# Reshaping a nanobody against putative sporulation initiation phosphotransferase F

How does a binder cover a greasy patch with opposite charges at its two ends? That is the problem posed by this site on putative sporulation initiation phosphotransferase F from Desulfobacteraceae, where a helix displays nonpolar side chains between glutamates and lysines. Covering hydrocarbon is generally favorable, but taking water away from a charge is costly unless a polar partner replaces it.

All structures and outcomes here are computed, not measured in a laboratory.

Target sequence: MPQETEIPVLASHMGNNETVMIIDDVAEQIEIATVILKKLGYRAVSASSGEEAITYLKSASVDILILDMVMEPGMDGLDTYKKILEIHPGQKAVIVSGYAENNRVKQLQRLGATHYVKKPYTIDKIGKALKEALEK

Starting nanobody (VHH): QVQLQESGGGLVQPGGSLRLSCAASGSLFSFFNLGWYRQDPGKGRELVALISSAGGTLYAGSVKGRFTISRDNAKNTVYLEMSSLKPEDTAVYYCNAVRIINTRDGEDFWGQGTQVTVSS

Predicted complex (target, then binder):
């Protein structure tokens, strides 16, 4: 019986080893996103707060963020992204939120985080958003 | 090192329900992220559902609201409850276990699969 060495079902949404930073204060979401990103062909790093992400990004770079809009306590997604842009102008991001697009999400989009995925998201939605954001 | 054995597949009519089980041998089950994938003949494997070691879940859009993944760490078992089954759900379903050790290293194990057939 032939051996299956890869999982090609996500080929239309596969990455090309780009580094994605997951910024989310919910441990379960970080774990799930990490598994999915690896299956999609990305490298994954994570931060459990905006403050942690900023600390990491002062000495490293990533290709794109998956940025949770609501993080408690501390900085929310908008505050976090503004600070990240001071360090890495033009930093690509996909916004994830449990809410419909609101004024803060619109501000993120005007700053350059143009792709938005409403929670609870699916693998196909997040995979498509990442691919589209990286191809711009 | 870890062996996964699926069960619960079979033939079902559209609108029916099935429960898949995947029993794991070996230690450290509670550290694994577990998933169900499915594969049509001649196509790649499609992610159906994942459940993290901490209990977070993710579903493919095509099954959200109809399928539920769960785990029982005491029994080293992951489940997929499938309801409102459609002919397009016909596939071989595979259990997968992934342990992330660091950004580069991990363990990734697969079961042998169980056939689900939804016959019109």
């Amino acid at each position: 019986m032939p051996q299956e060495t890869e999982i090609p079902v996500l080929a239309s949404h596969m990455g090309n080893n780009e580094t994605v930073m997951i910024i989310d204060d919910v441990a379960e979401q970080i774990e799930i996103a990490t598994v999915i990103l690896k299956k999609l062909g990305y490298r994954a790093v994570s931060a459990s707060s905006g403050e942690e992400a900023i600390t990491y990004l002062k000495s490293a770079s990533v290709d794109i963020l998956i940025l949770d809009m609501v993080m408690e306590p501390g900085m929310d997604g908008l505050d976090t992204y503004k600070k990240i842009l001071e360090i890495h102008p033009g930093q690509k991001a996909v916004i994830v939120s449990g809410y419909a697009e609101n004024n803060r999400v619109k501000q993120l989009q005007r700053l350059g985080a143009t792709h938005y995925v409403k929670k609870p998201y699916t693998i196909d939605k997040i995979g498509k958003a990442l691919k589209e954001a990286l191809e711009k | 090192q870890v062996q996964l054995q699926e069960s619960g597949g079979g033939l079902v009519q559209p609108g029916g329900s099935l429960r898949l089980s995947c029993a794991a041998s070996g230690s450290l089950f509670s550290f694994f992220n577990l998933g169900w994938y499915r594969q049509d003949p001649g196509k790649g494997r499609e992610l159906v559902a994942l459940i993290s070691s901490a209990g977070g879940t993710l579903y493919a859009g095509s099954v959200k609201g109809r399928f539920t993944i769960s785990r029982d760490n005491a029994k080293n078992t992951v489940y997929l409850e499938m309801s409102s089954l459609k002919p397009e759900d016909t596939a071989v379903y595979y259990c997968n276990a992934v342990r992330i050790i660091n950004t580069r290293d991990g363990e990734d194990f697969w079961g042998q699969g169980t056939q689900v057939t939804v016959s019109s």

Numbering is sequential along each chain and follows no antibody scheme. At the start, the binder's CDR2 loop meets target Glu28, Glu31 and Ile32, CDR1 touches Val35, and CDR3 reaches Lys38, Lys39 and Arg43.

## Design 1: Ser53→Thr, Ala54→Leu, Gly56→Ala

Following Ser53→Thr, Ala54→Leu and Gly56→Ala, predicted binding to the target is enhanced over the start. Binder Thr53 keeps serine's hydrogen bonds to target Glu31 and now also rests against it. Leu54 extends its position's reach from target Glu28 to Ala27, while Ala56 settles against Glu28, which glycine only grazed.

Each swap adds carbon, plausibly filling space around the existing hydrogen bonds. All three are carried forward.

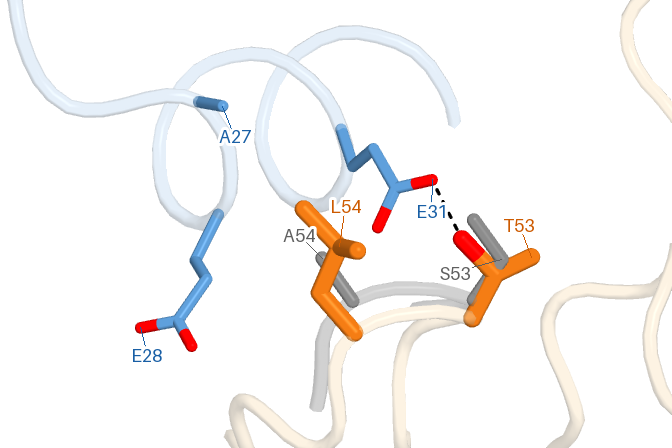
Ala54→Leu and Ser53→Thr beside target Ala27, Glu28 and Glu31, with old side chains gray, new ones orange and target residues blue. The close-ups each come from a single predicted structure, whose polar contacts are dashed; a bond that most other predictions lack is treated as absent in the text.

## Design 2: Ala56→Pro, Asn96→Leu, Gly106→Leu

With Ala56→Pro, Asn96→Leu and Gly106→Leu in place, the binder is predicted to fall far short of the best design so far. It has no reliable placement, so only the old contacts offer clues. Leucine cannot reproduce the hydrogen bond from binder Asn96 to target Lys39, and proline may distort the loop beside target Glu28.

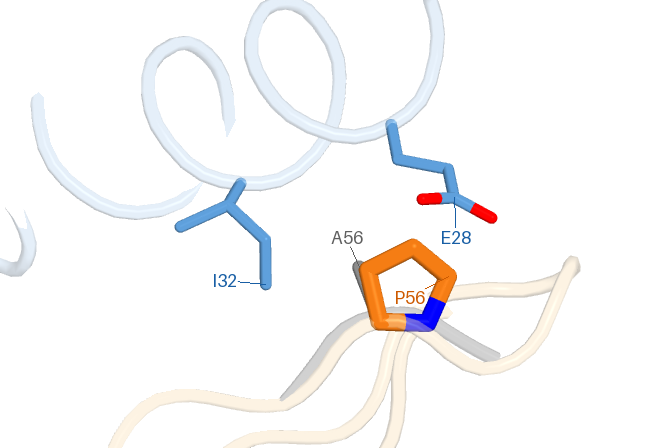
Ala56→Pro, laid onto the earlier design's pose, near target Glu28 and Ile32.

## Design 3: Thr53→Asp, Gly106→Phe

Once Thr53→Asp and Gly106→Phe are introduced, the nanobody becomes a much weaker predicted binder, with no dependable pose. Aspartate puts a negative charge where threonine bonded to target Glu31, making repulsion a likely cause. Binder Gly106 had no lasting contact, but losing its flexibility could also matter.

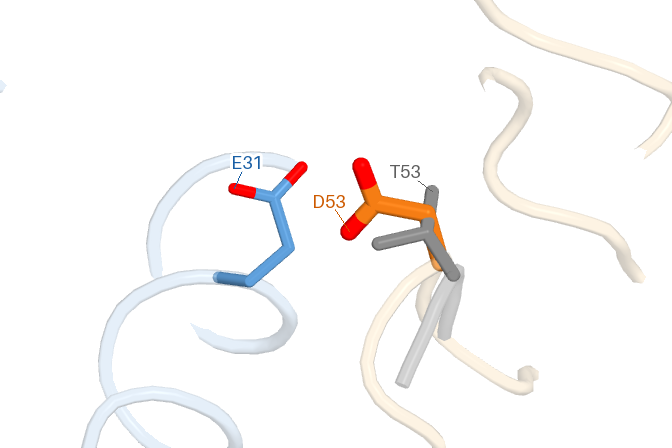
Thr53→Asp beside target Glu31.

## Design 4: Leu58→Asp, Tyr59→Trp, Asp105→Tyr

Following Leu58→Asp, Tyr59→Trp and Asp105→Tyr, computed binding is sharply reduced, and the docking becomes uncertain. Binder Leu58 lay against target Ile32 and Ile36, a nonpolar surface poorly suited to a carboxylate. The other two positions had little or no contact, so suspicion falls mainly on Asp58.

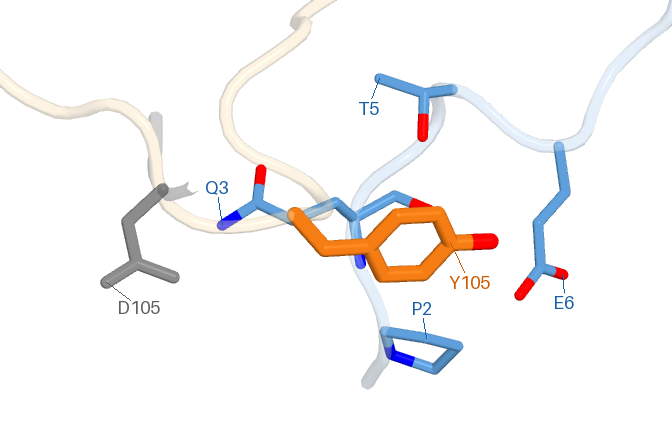
Asp105→Tyr, superimposed on the earlier design's pose, with target Pro2, Gln3, Thr5 and Glu6.

## Design 5: Leu54→Val, Leu58→Met, Asp108→Glu

With Leu54→Val, Leu58→Met and Asp108→Glu in place, the binder greatly underperforms the best design so far in the prediction. No trustworthy complex emerges to show why. The swaps look mild, yet together they alter side chains that touched target Ala27, Glu28, Ile32 and Ile36 and formed a salt bridge with Lys39. Length and branching may matter as much as chemical class.

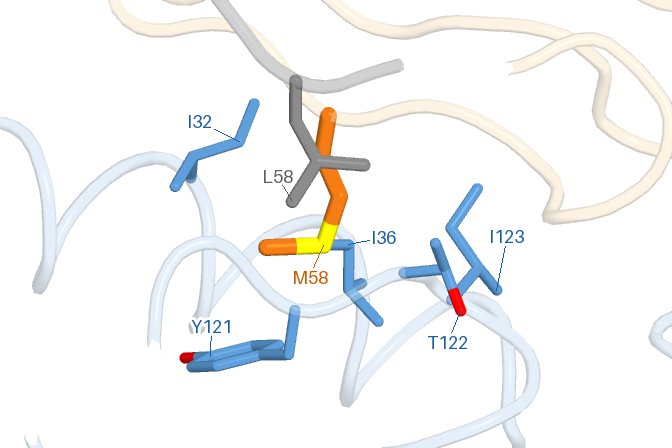
Leu58→Met among target Ile32, Ile36, Tyr121, Thr122 and Ile123.

## Design 6: Phe32→Leu, Val98→Met

Once Phe32→Leu and Val98→Met are introduced, the nanobody becomes a tighter predicted binder. Where valine only brushed target Lys39, the longer Met98 lies against both Lys38 and Lys39. Lysine carries its charge on a hydrocarbon stalk, which a flexible methionine can cover. Binder position 32 makes no consistent contact before or after, though it could act indirectly.

Elsewhere, binder Tyr37 gains a hydrogen bond to target Lys39, Leu50 reaches the same lysine, and Ala56 meets target Ile32. Tyr37 gives up packing against target Leu10, as does Thr53 against Glu31. Both swaps are kept.

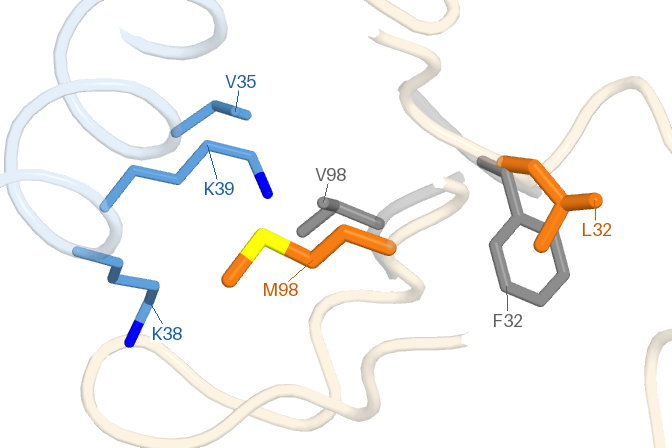
Val98→Met and Phe32→Leu with target Val35, Lys38 and Lys39.

## Design 7: Thr57→Gly, Tyr59→Arg, Ile100→Pro

Following Thr57→Gly, Tyr59→Arg and Ile100→Pro, modelled binding drops steeply, leaving no convincing pose. Binder Tyr59 shared a backbone hydrogen bond with target Ile123, and Ile100 leaned on target Lys38. Glycine loosens a backbone and proline restricts it, so both loops may lose their fit.

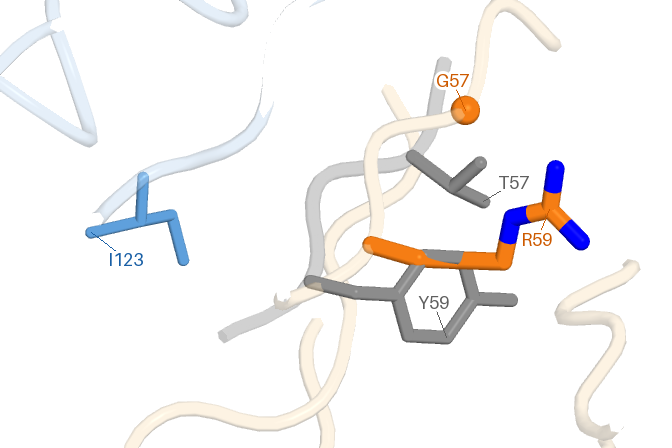
Tyr59→Arg and Thr57→Gly with target Ile123.

## Design 8: Ser52→Lys, Leu58→Lys, Tyr59→Leu

With Ser52→Lys, Leu58→Lys and Tyr59→Leu in place, the binder is expected to trail the best design so far by a wide margin, and its position is unresolved. Lysine might seem a good partner for target Glu31, but it may not fit where little Ser52 made a hydrogen bond. Binder Lys58 also brings charge to the patch of target Ile32, Ile36 and Tyr121.

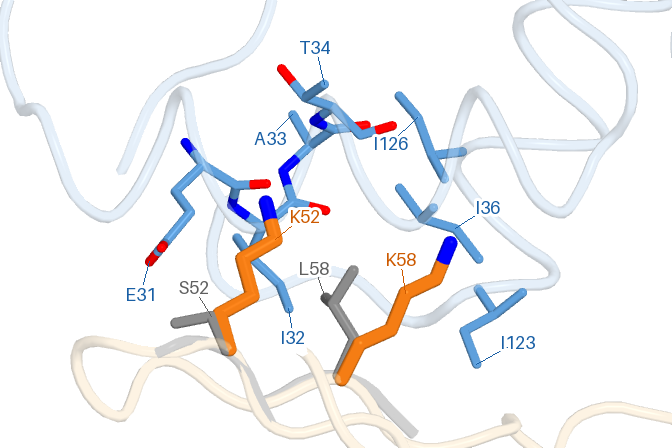
Leu58→Lys and Ser52→Lys, laid onto the earlier design's pose, near target Glu31, Ile32, Ile36 and Ile123.

## Design 9: Tyr59→Pro, Arg104→Lys, Asp105→Glu

Once Tyr59→Pro, Arg104→Lys and Asp105→Glu are introduced, the nanobody becomes a weaker predicted binder. Its Pro59 retains the backbone bond to target Ile123, and Glu105, like the aspartate, only skims target Lys38. Lys104 gains contact with target Arg43 but still sets one positive charge beside another. These small differences do not explain the decline.

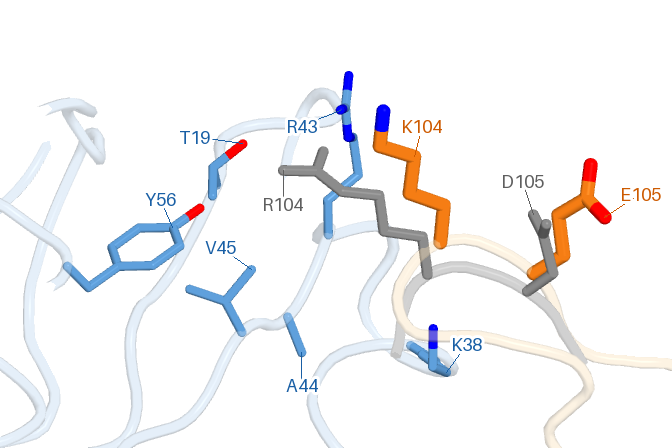
Arg104→Lys and Asp105→Glu near target Lys38, Arg43 and Val45.

## Design 10: Leu50→Phe, Arg104→Glu, Asp105→Glu

Following Leu50→Phe, Arg104→Glu and Asp105→Glu, predicted binding is greatly reduced, and no clear docking remains. Binder Leu50 nestled against target Val35, Ile36 and Lys39, where a rigid ring may be too bulky. Glu104 should in principle complement target Arg43, but any benefit is hidden in this combination.

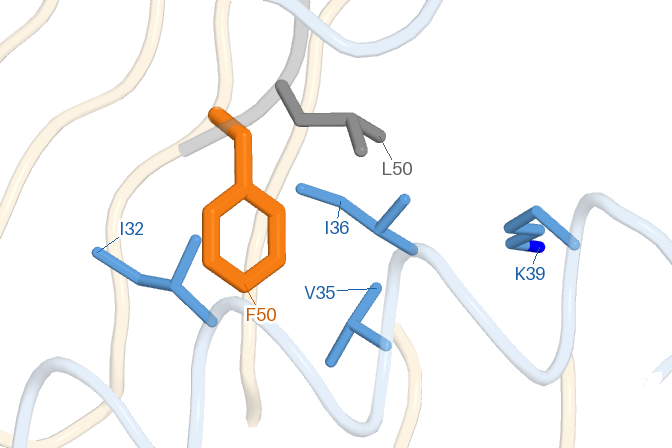
Leu50→Phe with target Ile32, Val35, Ile36 and Lys39.

## Design 11: Ser30→Arg, Thr103→Pro, Arg104→Asp

With Ser30→Arg, Thr103→Pro and Arg104→Asp in place, the binder is predicted to outperform the best design so far. Asp104 lies against target Arg43 and replaces the pairing of like charges with a salt bridge. Binder Pro103 preserves the backbone hydrogen bond to target Lys38, while position 30 still has no stable contact.

Charge reversal is the most evident explanation, although it is not tested alone and proline may help by stiffening the loop. All three swaps are carried forward.

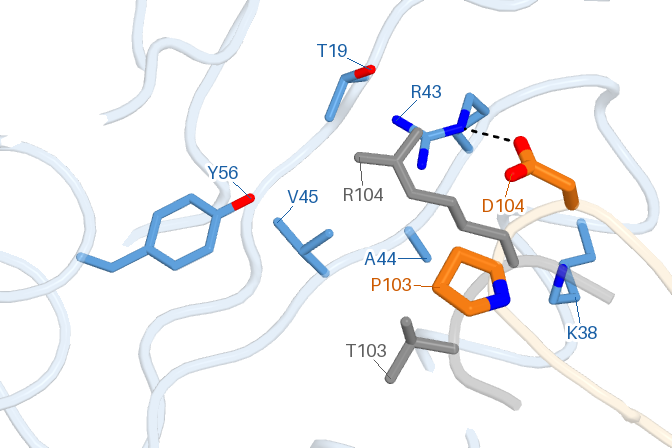
Thr103→Pro and Arg104→Asp near target Lys38, Arg43 and Val45.

## Design 12: Ser52→Thr, Leu54→Phe, Asp105→Ala

Once Ser52→Thr, Leu54→Phe and Asp105→Ala are introduced, the modelled binder becomes far weaker. Thr52 keeps the hydrogen bond to target Glu31 and adds contact with Ile32. Phe54, however, loses leucine's packing against target Glu28 and its backbone bond to Glu31.

Binder Leu50 also lets go of target Ile36 and Lys39, and Leu58 of target Ile32. Extra bulk at one end of CDR2 may unseat its neighbors.

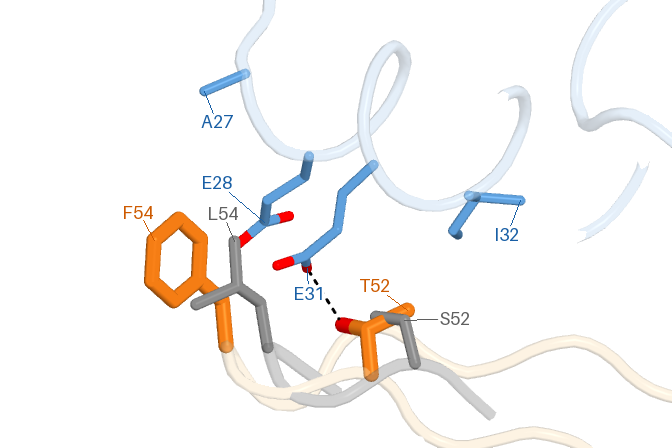
Leu54→Phe and Ser52→Thr beside target Ala27, Glu28, Glu31 and Ile32.

## Design 13: Leu50→Pro, Leu58→Phe, Ile100→Leu

Following Leu50→Pro, Leu58→Phe and Ile100→Leu, computed binding falls heavily, with no credible pose. All three binder positions made nonpolar contacts, together covering target residues such as Ile32, Val35, Ile36 and Ile123. The replacements remain hydrophobic, so altered shape or a strand disrupted by proline is the likelier trouble.

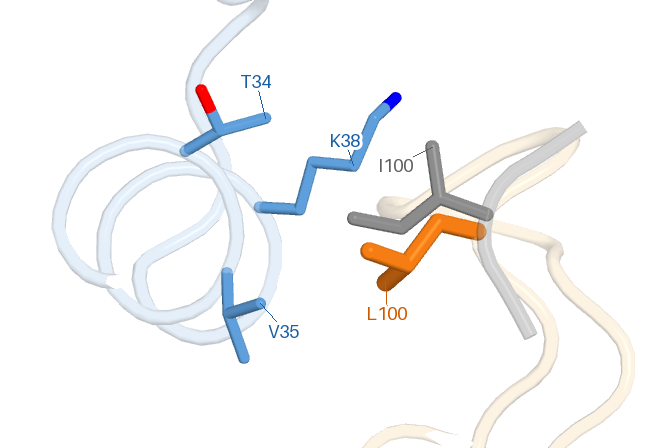
Ile100→Leu, superimposed on the earlier design's pose, with target Thr34, Val35 and Lys38.

## Design 14: Tyr59→Glu, Asn96→Phe, Asp105→Leu

With Tyr59→Glu, Asn96→Phe and Asp105→Leu in place, the binder is expected to underperform the best design so far. Glu59 keeps the backbone bond to target Ile123, and position 105 stays marginal. Phe96 trades a hydrogen bond to target Lys39 for packing, possibly leaving that charge less well satisfied. Binder Leu50 also loses this lysine, although Thr53 regains packing against target Glu31.

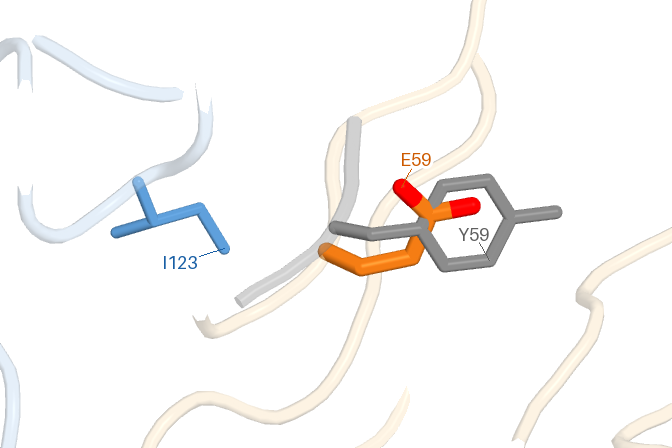
Tyr59→Glu beside target Ile123.

## Design 15: Arg30→Ser, Leu54→Arg, Ala56→Gly

Once Arg30→Ser, Leu54→Arg and Ala56→Gly are introduced, the nanobody becomes a far weaker predicted binder. Its Arg54 gains a salt bridge to target Glu31 and contact with Ala27, but leaves Glu28. Gly56 scarcely reaches target Glu28 and Ile32, which alanine covered, and binder Leu50 loses target Lys39. Binder position 30 remains unengaged. A new salt bridge apparently cannot make up for the lost packing.

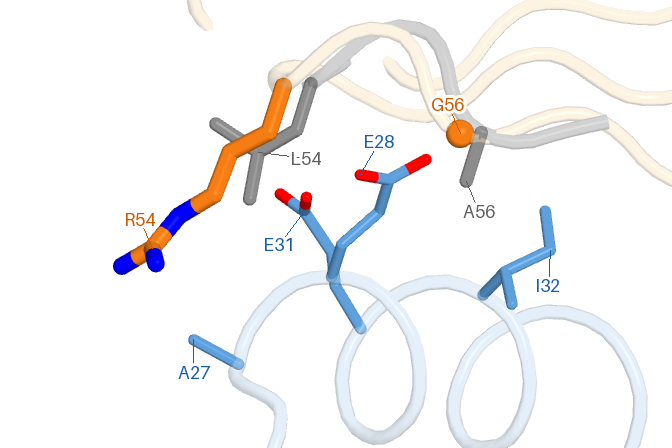
Leu54→Arg and Ala56→Gly with target Ala27, Glu28, Glu31 and Ile32.

## Design 16: Asn33→Leu, Ser52→Ala, Leu58→Glu

Following Asn33→Leu, Ser52→Ala and Leu58→Glu, predicted binding is severely reduced, and the binder cannot be placed reliably. Ala52 lacks the hydroxyl that bonded to target Glu31, while Glu58 again puts charge against the target's isoleucines. Replacing binder Asn33, which touched target Val35, may add to the cost.

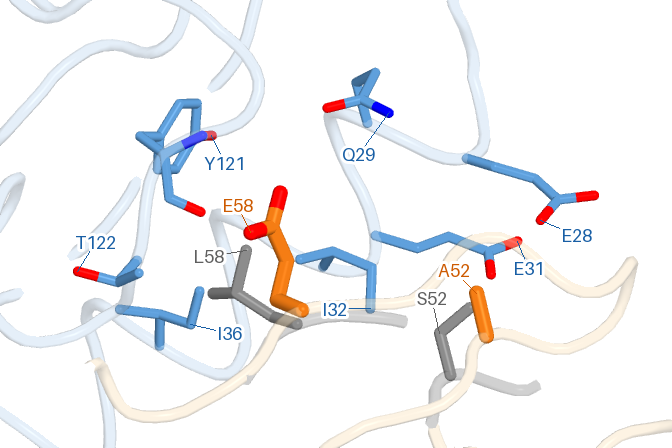
Leu58→Glu and Ser52→Ala near target Glu31, Ile32, Ile36 and Tyr121.

## Design 17: Ile101→Tyr, Asp105→Leu, Gly106→Ser

With Ile101→Tyr, Asp105→Leu and Gly106→Ser in place, the binder outperforms the best design so far in the prediction. The contacts do not explain the gain. Binder position 101 still has no steady partner, Leu105 grazes target Lys38 as aspartate did, and Ser106 only just reaches that lysine. All three swaps are kept.

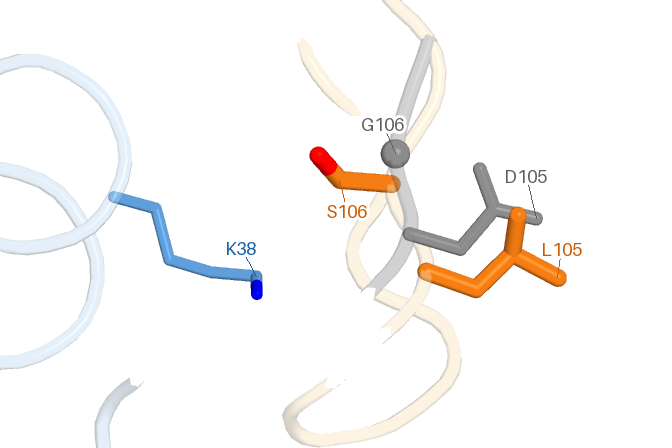
Asp105→Leu and Gly106→Ser near target Lys38.

## The resulting nanobody

Design 17 is the best overall, combining its own swaps with those of designs 1, 6 and 11. It is predicted to bind far better than the start, and its interface is modelled with confidence.

Final sequence: QVQLQESGGGLVQPGGSLRLSCAASGSLFRFLNLGWYRQDPGKGRELVALISTLGATLYAGSVKGRFTISRDNAKNTVYLEMSSLKPEDTAVYYCNAMRIYNPDLSEDFWGQGTQVTVSS

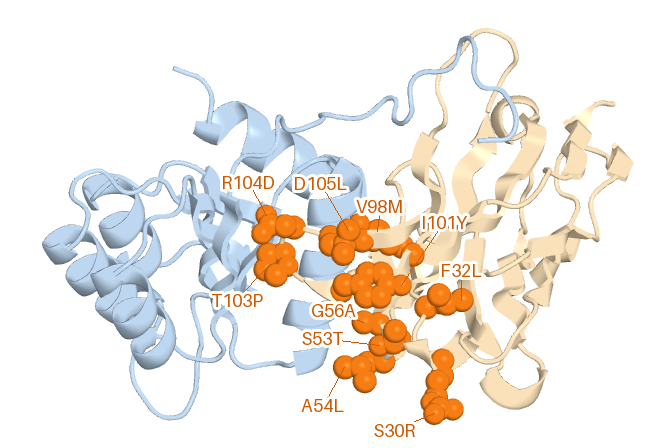
The whole final complex, with the target pale blue, the binder pale orange and side chains that differ from the start as orange spheres.

## What this target wants from a binder

At the nonpolar center, the predictions favor aliphatic side chains that fit closely: binder Leu50 over target Val35 and Ile36, and Leu58 over target Ile32, Ile36, Tyr121 and Ile123. Every design replacing either leucine fares much worse, though always alongside other swaps.

Around target Glu28 and Glu31, they favor small hydroxyl groups at binder positions 52 and 53, with modest hydrocarbon bulk from Leu54 and Ala56. At the basic end, target Lys39 takes polar partners from binder Tyr37, Asn96 and Asp108, while Met98 and Ile100 supply nonpolar cover around target Val35 and Lys38. Binder Asp104 answers the charge of target Arg43.

The predictions argue against charge at binder position 58, an acid at 53, aromatic rings at 50, 54 or 96, and giving up packing for a salt bridge. Because the swaps come in groups, these preferences are inferences, but together they favor preserving the shape of the nonpolar center and matching the polar groups around it.